Target, antibiotic biosynthesis monooxygenase from Eubacteriales: MITINVLLKVKAEKEQDYLAFLDDMVQKSRQDDGCLFYDHFRNVKHHNEYIIVENWADDESVEKHNQTTHLKTFLEKIPAYLEEEIVLKISRS

Starting binder, a nanobody: QVQLVESGGGLVQAGGSLRLSCAASGRTSSIAAMGWFRQAPGKEREFVAAIIWYWGLTYYADSVKGRFTISRDNAKNTVYLQMNSLKPEDTAVYYCAAAEEQRLRSFPPEYFDYWGQGTQVTVSS

Predicted starting complex, target first:
Amino acid sequence: MITINVLLKVKAEKEQDYLAFLDDMVQKSRQDDGCLFYDHFRNVKHHNEYIIVENWADDESVEKHNQTTHLKTFLEKIPAYLEEEIVLKISRS
Amino acid sequence: QVQLVESGGGLVQAGGSLRLSCAASGRTSSIAAMGWFRQAPGKEREFVAAIIWYWGLTYYADSVKGRFTISRDNAKNTVYLQMNSLKPEDTAVYYCAAAEEQRLRSFPPEYFDYWGQGTQVTVSS
Repeated sequence: MITINVLLKVKAEKEQDYLAFLDDMVQKSRQDDGCLFYDHFRNVKHHNEYIIVENWADDESVEKHNQTTHLKTFLEKIPAYLEEEIVLKISRS
Repeated sequence: QVQLVESGGGLVQAGGSLRLSCAASGRTSSIAAMGWFRQAPGKEREFVAAIIWYWGLTYYADSVKGRFTISRDNAKNTVYLQMNSLKPEDTAVYYCAAAEEQRLRSFPPEYFDYWGQGTQVTVSS
């Protein structure tokens, strides 16, 4: 099982557009083969900070997800919403 | 602990090619990125190239774009640096590095948790 955590710090003036963009990304990603969990959460104490939590069955499932249009679009567009660059953490179990 | 072992360095004529390899061993399961840095005598260590492991995104220093290609072999936990059209200014010790946590477009040496011992690349004129 592959666990991916994506940490995001969002520009306050862009937050509504960001949330709509992320909702679309989450819905599409949940349908990808081998997706075991995919959801988006907000930090209760720092309201512009978010995390995407992802669980994938194996490396092959992640590779297929990486080739999808919705992930490619996410990686292309997400910097415009952020105060700081994405932080990525990965683990295997 | 993660151990990184570089290989493939050597002496090459200007315009030539070399391929560097970096094999990762130990607790490699949490590596988020791997990359290459280089250090010439009397200079600071500088970023060369990186790959974000799961997303396959590659990044290059401007000085090597179009000449160097970073790639990975996930099954072997190995990254490669294909260096083409080598110039004398590419002469340096090349270091492999790995990070458990990675900013997507920022690669200062401080963000890398593990380092190889380096391999010498010398480009003669």

The site spans the target's strand residues I4, V6, E54, W56 and V87 through R92, the loop residues E85 and I86, and the helix residues V62, H65, N66, L71, F74 and L75. Numbering runs sequentially along each chain, with no antibody scheme. Every structure here, and every verdict on binding, is computed rather than measured.

Each round modifies the current lead. At first that is the starting nanobody, which has no reliable pose, so its residues have no contacts we can assign.

## Round 1: position 29

S29→N puts an amide in place of a hydroxyl in the binder's CDR1. Would it strengthen the predicted grip on the target?

Result: No, predicted binding stays roughly where it was. N29 hydrogen-bonds to the backbone of target R92 through both its own backbone and its side chain, but that earns no advantage, and the lead stands.

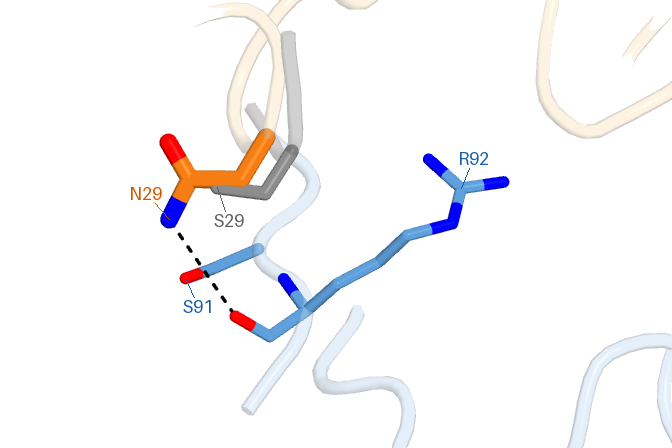
S29→N beside target S91 and R92, with the old side chain gray, the new one orange and the target's residues blue. Each close-up shows one of several predicted models, with close polar atoms joined by dashes; the text counts only contacts that most of the models share.

## Round 2: positions 32 and 52

A32→D/I52→N makes two nonpolar residues polar, in CDR1 and CDR2. Suppose we can only afford variants expected to improve binding: does this one qualify?

Result: It doesn't; predicted binding goes down. The pose remains uncertain, so contacts cannot explain the loss or assign it to either swap.

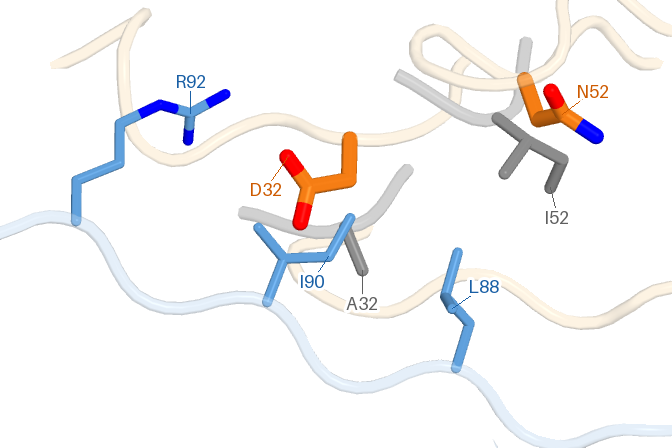
A32→D/I52→N with target L88, I90 and R92.

## Round 3: positions 30 and 54

S30→D/Y54→R adds a negative charge to CDR1 and trades a CDR2 aromatic ring for a positive charge. How does the binder now compare with the current lead?

Result: It is predicted to bind worse. Again no dependable pose emerges, and we cannot tell which change is responsible.

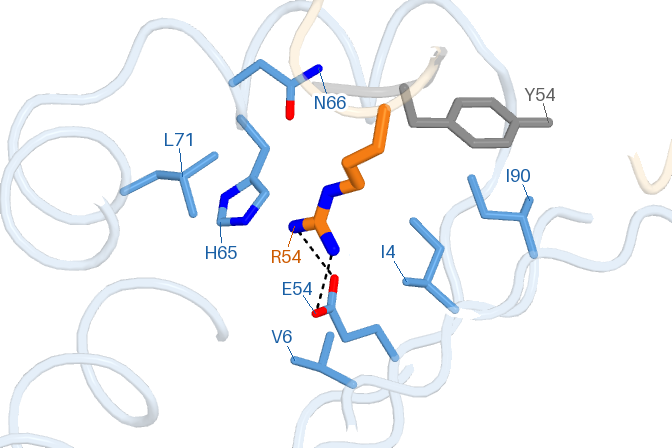
Y54→R with target I4, V6, E54, H65, N66, L71 and I90.

## Round 4: position 29

S29→F gives this CDR1 position a large aromatic side chain. Does the modelled binder hold the target better?

Result: No, predicted binding is about the same. F29 only grazes target I90, S91 and R92, so the ring probably buries too little surface to help.

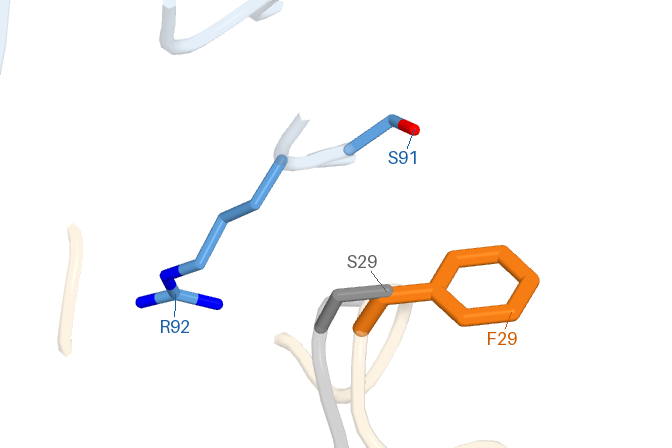
S29→F beside target S91 and R92.

## Round 5: position 29

S29→A simply removes the serine's hydroxyl. A basic question: what does that do to predicted affinity?

Result: It leaves it essentially alone. A29 rests against target R92. With three quite different replacements scarcely distinguishable, this side chain seems to matter little in the starting design.

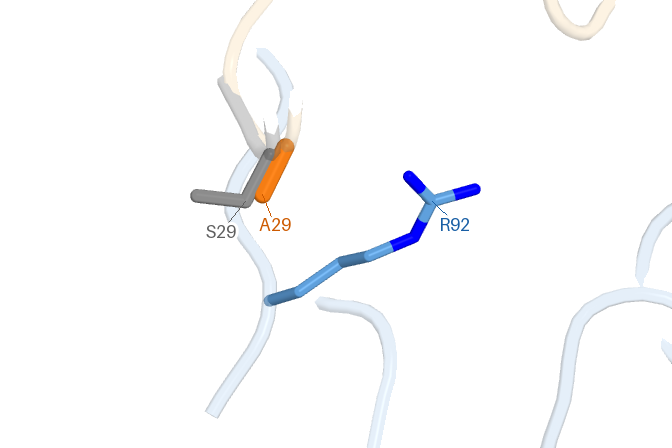
S29→A beside target R92.

## Round 6: position 54

Y54→L keeps a hydrophobic side chain in CDR2 but gives up the ring and hydroxyl. Does it do anything to binding at all?

Result: Not really; the prediction is neutral. L54 lies against target I4 and L88, and its backbone hydrogen-bonds to N66. Leucine suits those greasy neighbours, but offers no gain over tyrosine.

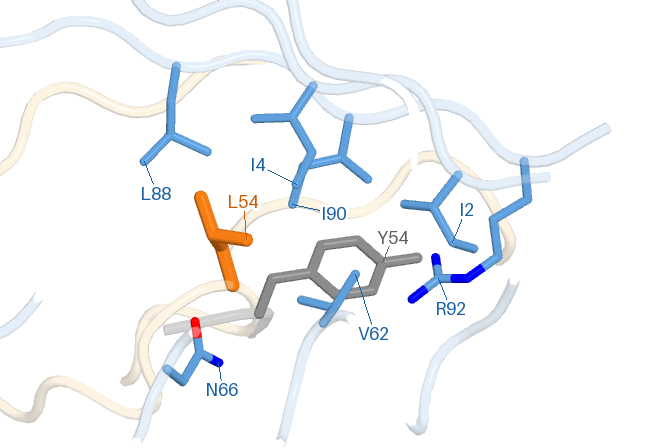
Y54→L with target I2, I4, V62, N66, L88, I90 and R92.

## Round 7: position 103

R103→Q removes a positive charge from CDR3 while keeping a polar side chain. Would that tighten the modelled grip?

Result: No, predicted binding hardly moves. The pose is still unresolved, so this says little about what the position needs in a well-seated binder.

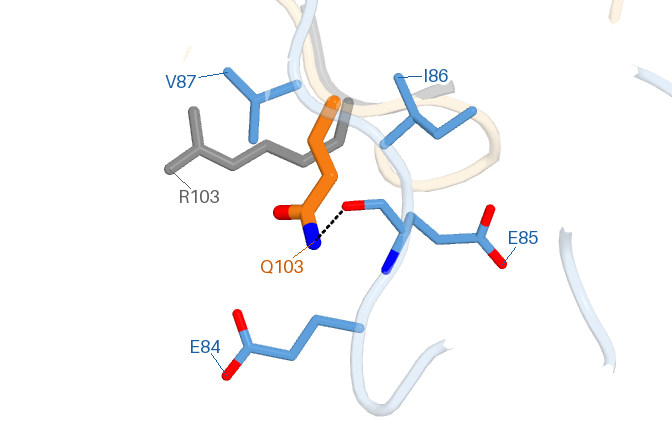
R103→Q with target E84, E85, I86 and V87.

## Round 8: positions 52 and 108

Still on the starting nanobody, I52→G/P108→R removes a branched side chain from CDR2 and replaces a rigid CDR3 proline with arginine. If only predicted improvements earn a place, does this pair qualify?

Result: It qualifies; predicted binding rises greatly, and this becomes the current lead. Neither G52 nor R108 touches the target consistently, so their contacts do not explain the gain. Both swaps could free the backbone, perhaps letting neighbouring loop residues settle onto the site, but neither can be credited alone.

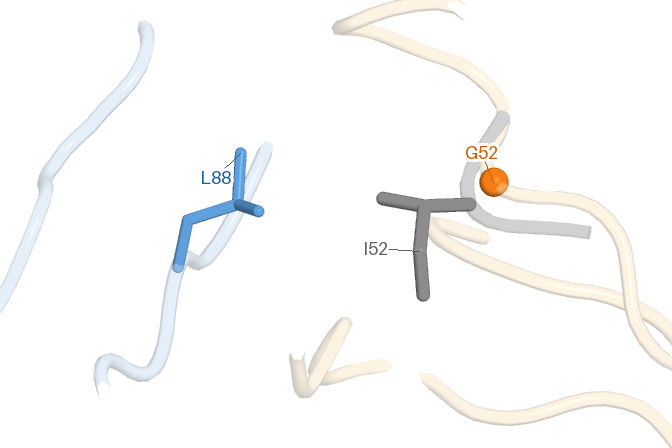
I52→G with target L88.

## Round 9: position 102

Q102→E turns a CDR3 amide into an acid. In the new lead, Q102 lies against target L88 and pairs with it backbone to backbone, as neighbouring strands do. How does the variant compare with that lead?

Result: It is predicted to bind worse. E102 keeps both contacts, so the local picture gives no explanation. Elsewhere, a backbone hydrogen bond to target N66 passes from binder W55 to Y54, W55 leaves target F74, and binder L104 loses its backbone bond to target E85. The cost may lie in how this particular design resettles.

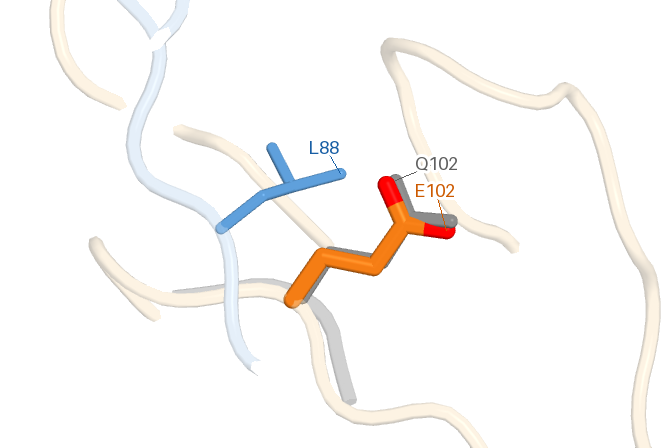
Q102→E beside target L88.

## Round 10: positions 29 and 105

S29→N/R105→S changes CDR1 and CDR3 together. Binder S29 only brushes target I90, S91 and R92, while R105 hydrogen-bonds to target E85 through its backbone. Is the binder expected to bind better?

Result: Yes, it is predicted to bind better, and both swaps are carried forward. N29 pairs its backbone with that of target R92. S105 keeps the backbone bond to E85 and adds one from its side chain, although binder W55 loses contact with target F74.

Arginine might seem the natural partner for glutamate, but a short hydroxyl may be better placed to reach it. Either new bond could contribute, and S29→N was neutral alone only in the starting design.

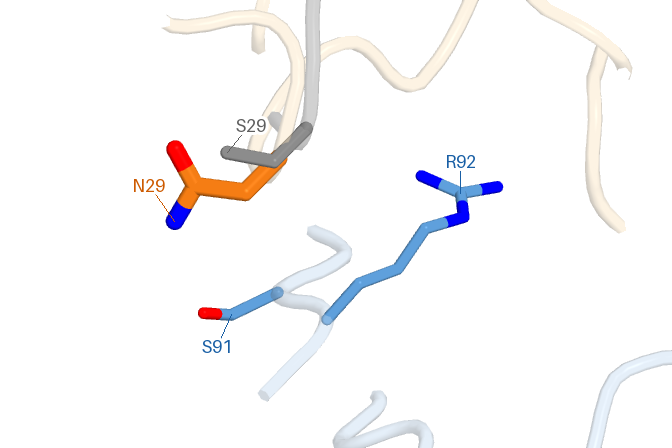
S29→N beside target S91 and R92.

## Round 11: positions 29 and 105

N29→A/S105→V makes both positions nonpolar. Binder N29 has its backbone bond with target R92, and S105 holds target E85 by backbone and side chain. What happens to predicted affinity?

Result: It falls, and the lead stands. A29 merely skims I90, S91 and R92, and binder W53 comes away from R92. V105 keeps the backbone bond but presses a hydrocarbon against E85, a poor substitute for a hydroxyl. The lost hydrogen bonds probably matter, though their shares cannot be separated.

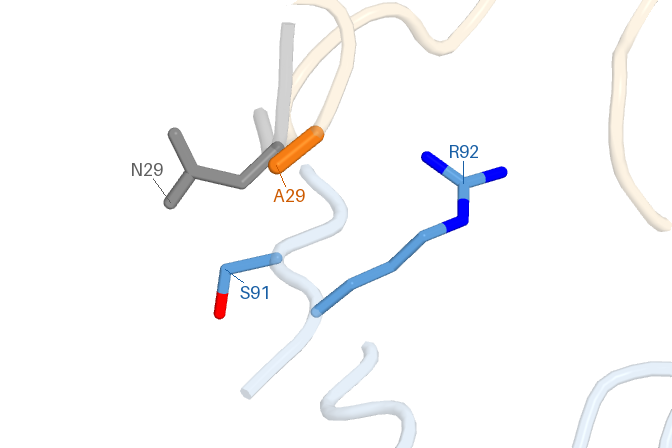
N29→A beside target S91 and R92.

## Round 12: position 53

W53→L shrinks a CDR2 side chain that rests on target R92. Does it make any difference to binding?

Result: Yes, it strengthens predicted binding and gives us a new lead. L53 itself makes only glancing contact with target I90 and R92, but its neighbours rearrange. Binder Y54 gives up its packing and hydrogen bond with target H65, bonds to W56, and takes over the backbone bond to N66 from binder W55, which regains target F74. Removing bulk plausibly lets these two aromatic residues seat better.

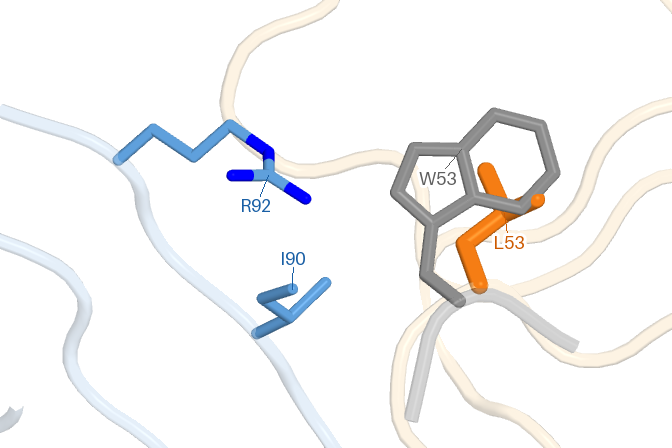
W53→L beside target I90 and R92.

## Round 13: positions 103 and 104

R103→F/L104→I alters adjacent CDR3 residues. R103 lies against target E85 and V87, while L104 rests on I86 and bonds to E85 through its backbone. Would the pair strengthen the grip?

Result: No, the predicted grip is far weaker. F103 keeps V87 but loses E85, and binder Y54 loses its bond to target W56.

Much else looks favorable. I104 keeps leucine's contacts and adds a backbone pairing with I86. Salt bridges form from binder K76 to target D59 and from binder E101 to target K89, and binder R72 moves clear of the like-charged target R92. The contacts therefore explain the drop poorly. Losing a positive charge near E85 may hurt, as may isoleucine's branching close to the backbone.

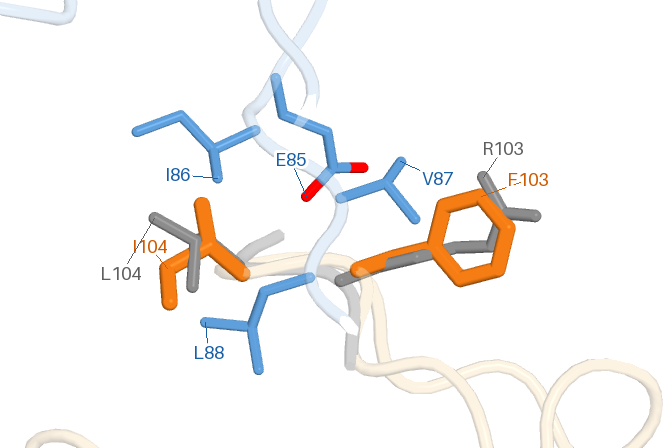
R103→F/L104→I with target E85, I86, V87 and L88.

## Round 14: positions 102 and 103

Q102→L/R103→Q changes the binder residue that packs and backbone-pairs with target L88, along with the arginine lying on E85 and V87. With room only for predicted gains, do we keep it?

Result: We don't; predicted binding drops sharply. L102 still touches L88 but loses the backbone pairing, and Q103 leaves E85 and scarcely reaches V87. Binder Y54 loses its packing on target E54 and its bond to W56, while binder R72 again moves away from target R92.

Leucine can make the same backbone bond as glutamine, so the loop has probably shifted. R103 is replaced in both this large loss and the previous one, which suggests it matters once the binder is seated, though neither round isolates it.

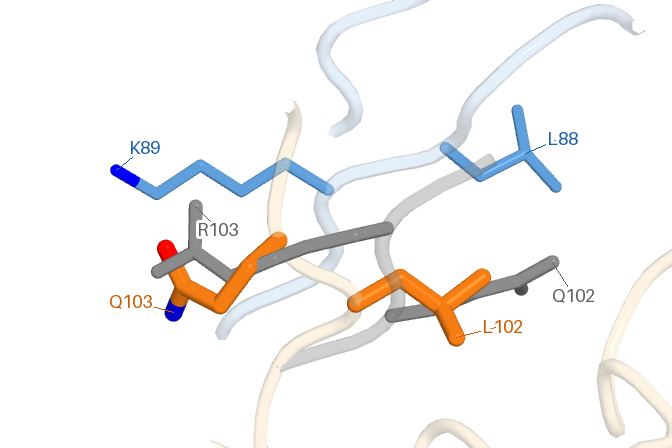
Q102→L/R103→Q with target L88 and K89, the old binder laid onto the new pose.

## Round 15: positions 29 and 102

N29→S/Q102→E restores the original serine and puts an acid in CDR3. Binder N29 and Q102 pack and backbone-pair with target R92 and L88, respectively. How does this compare with the current lead?

Result: It is predicted to bind comparably, so the lead stays. S29 and E102 retain all those contacts, suggesting that backbone placement counts for more than these particular side chains. Q102→E hurt in round 9, so its effect may depend on the surrounding design or be offset here by N29→S.

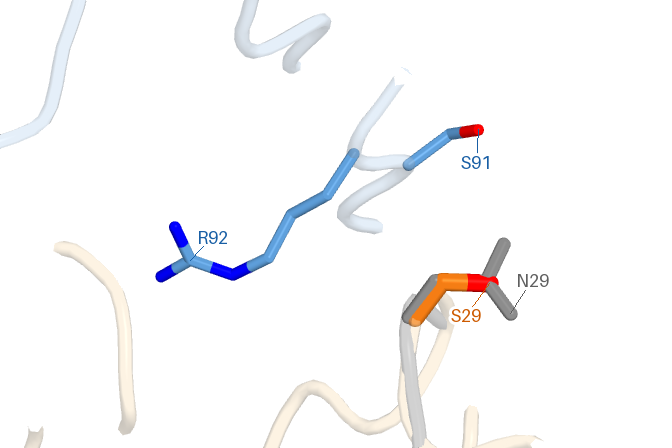
N29→S beside target S91 and R92.

## Round 16: positions 55 and 104

W55→G/L104→W removes a tryptophan from CDR2 and adds one to CDR3. Binder W55 nestles among target V6, L71, F74, L75, I86 and L88, while L104 rests on I86 and backbone-bonds to E85. Does the modelled binder do better?

Result: No, it is predicted to bind far worse. G55 offers only a backbone bond to target N66, and binder Y54 loses its contacts with W56, V62 and N66. W104 keeps leucine's contacts and reaches L75. Binder I31 gains a backbone bond to R92, and L53 gains one to N66 plus packing on I90, yet none of this compensates. Emptying the hydrophobic pocket is the likeliest cause, although W104 may contribute.

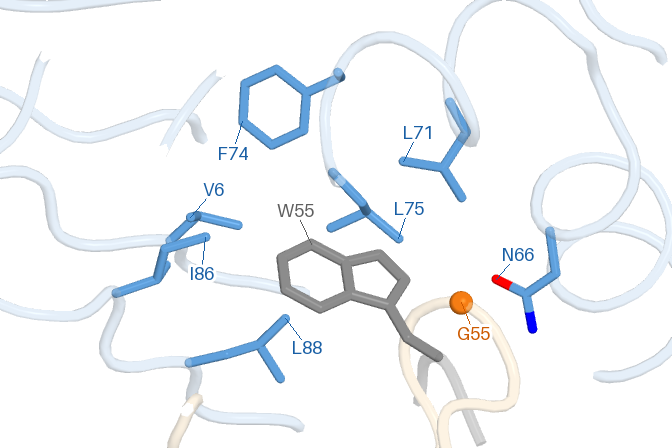
W55→G with target V6, N66, L71, F74, L75, I86 and L88.

## What this target wants

The best design is the round 12 lead, carrying S29→N/I52→G/W53→L/R105→S/P108→R. It has a confidently modelled interface and is predicted to bind far better than the start.

Its sequence: QVQLVESGGGLVQAGGSLRLSCAASGRTNSIAAMGWFRQAPGKEREFVAAIGLYWGLTYYADSVKGRFTISRDNAKNTVYLQMNSLKPEDTAVYYCAAAEEQRLSSFRPEYFDYWGQGTQVTVSS

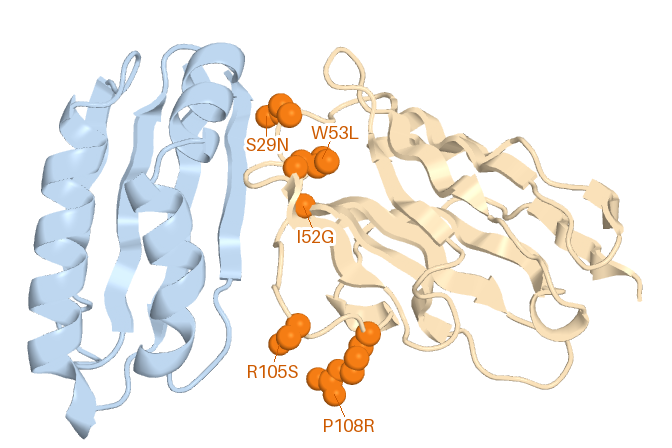
The whole final complex, with the target pale blue, the binder pale orange and the side chains that differ from the start as orange spheres.

In CDR2, the predictions favor a large hydrophobic residue, W55, filling the pocket of target V6, L71, F74, L75, I86 and L88. Beside it, an aromatic with a polar tip, Y54, packs against target I4, E54, V62 and L88, hydrogen-bonds to E54 and W56, and reaches N66 with its backbone. Leucine is preferred to tryptophan at binder position 53, and G52 with R108 is favored as a pair, probably for loop shape.

In CDR3, they favor a backbone running along the target's strand. Binder E101 lies on V87 and K89, Q102 pairs with L88, R103 covers E85 and V87, and L104 rests on I86. The backbones of binder L104, S105 and S106 and both serine hydroxyls converge on target E85, which appears to want hydrogen-bond donors.

In CDR1, binder A32 sits on target I90, and position 29 pairs its backbone with R92, which asparagine or serine can do.

The predictions disfavor variants that empty the W55 pocket, replace R103 along with a neighbour, or lose the hydroxyl at 105, though each was seen alongside a second swap. Extra contacts, even salt bridges, are not expected to rescue a design whose CDR2 aromatics or CDR3 backbone have slipped out of place.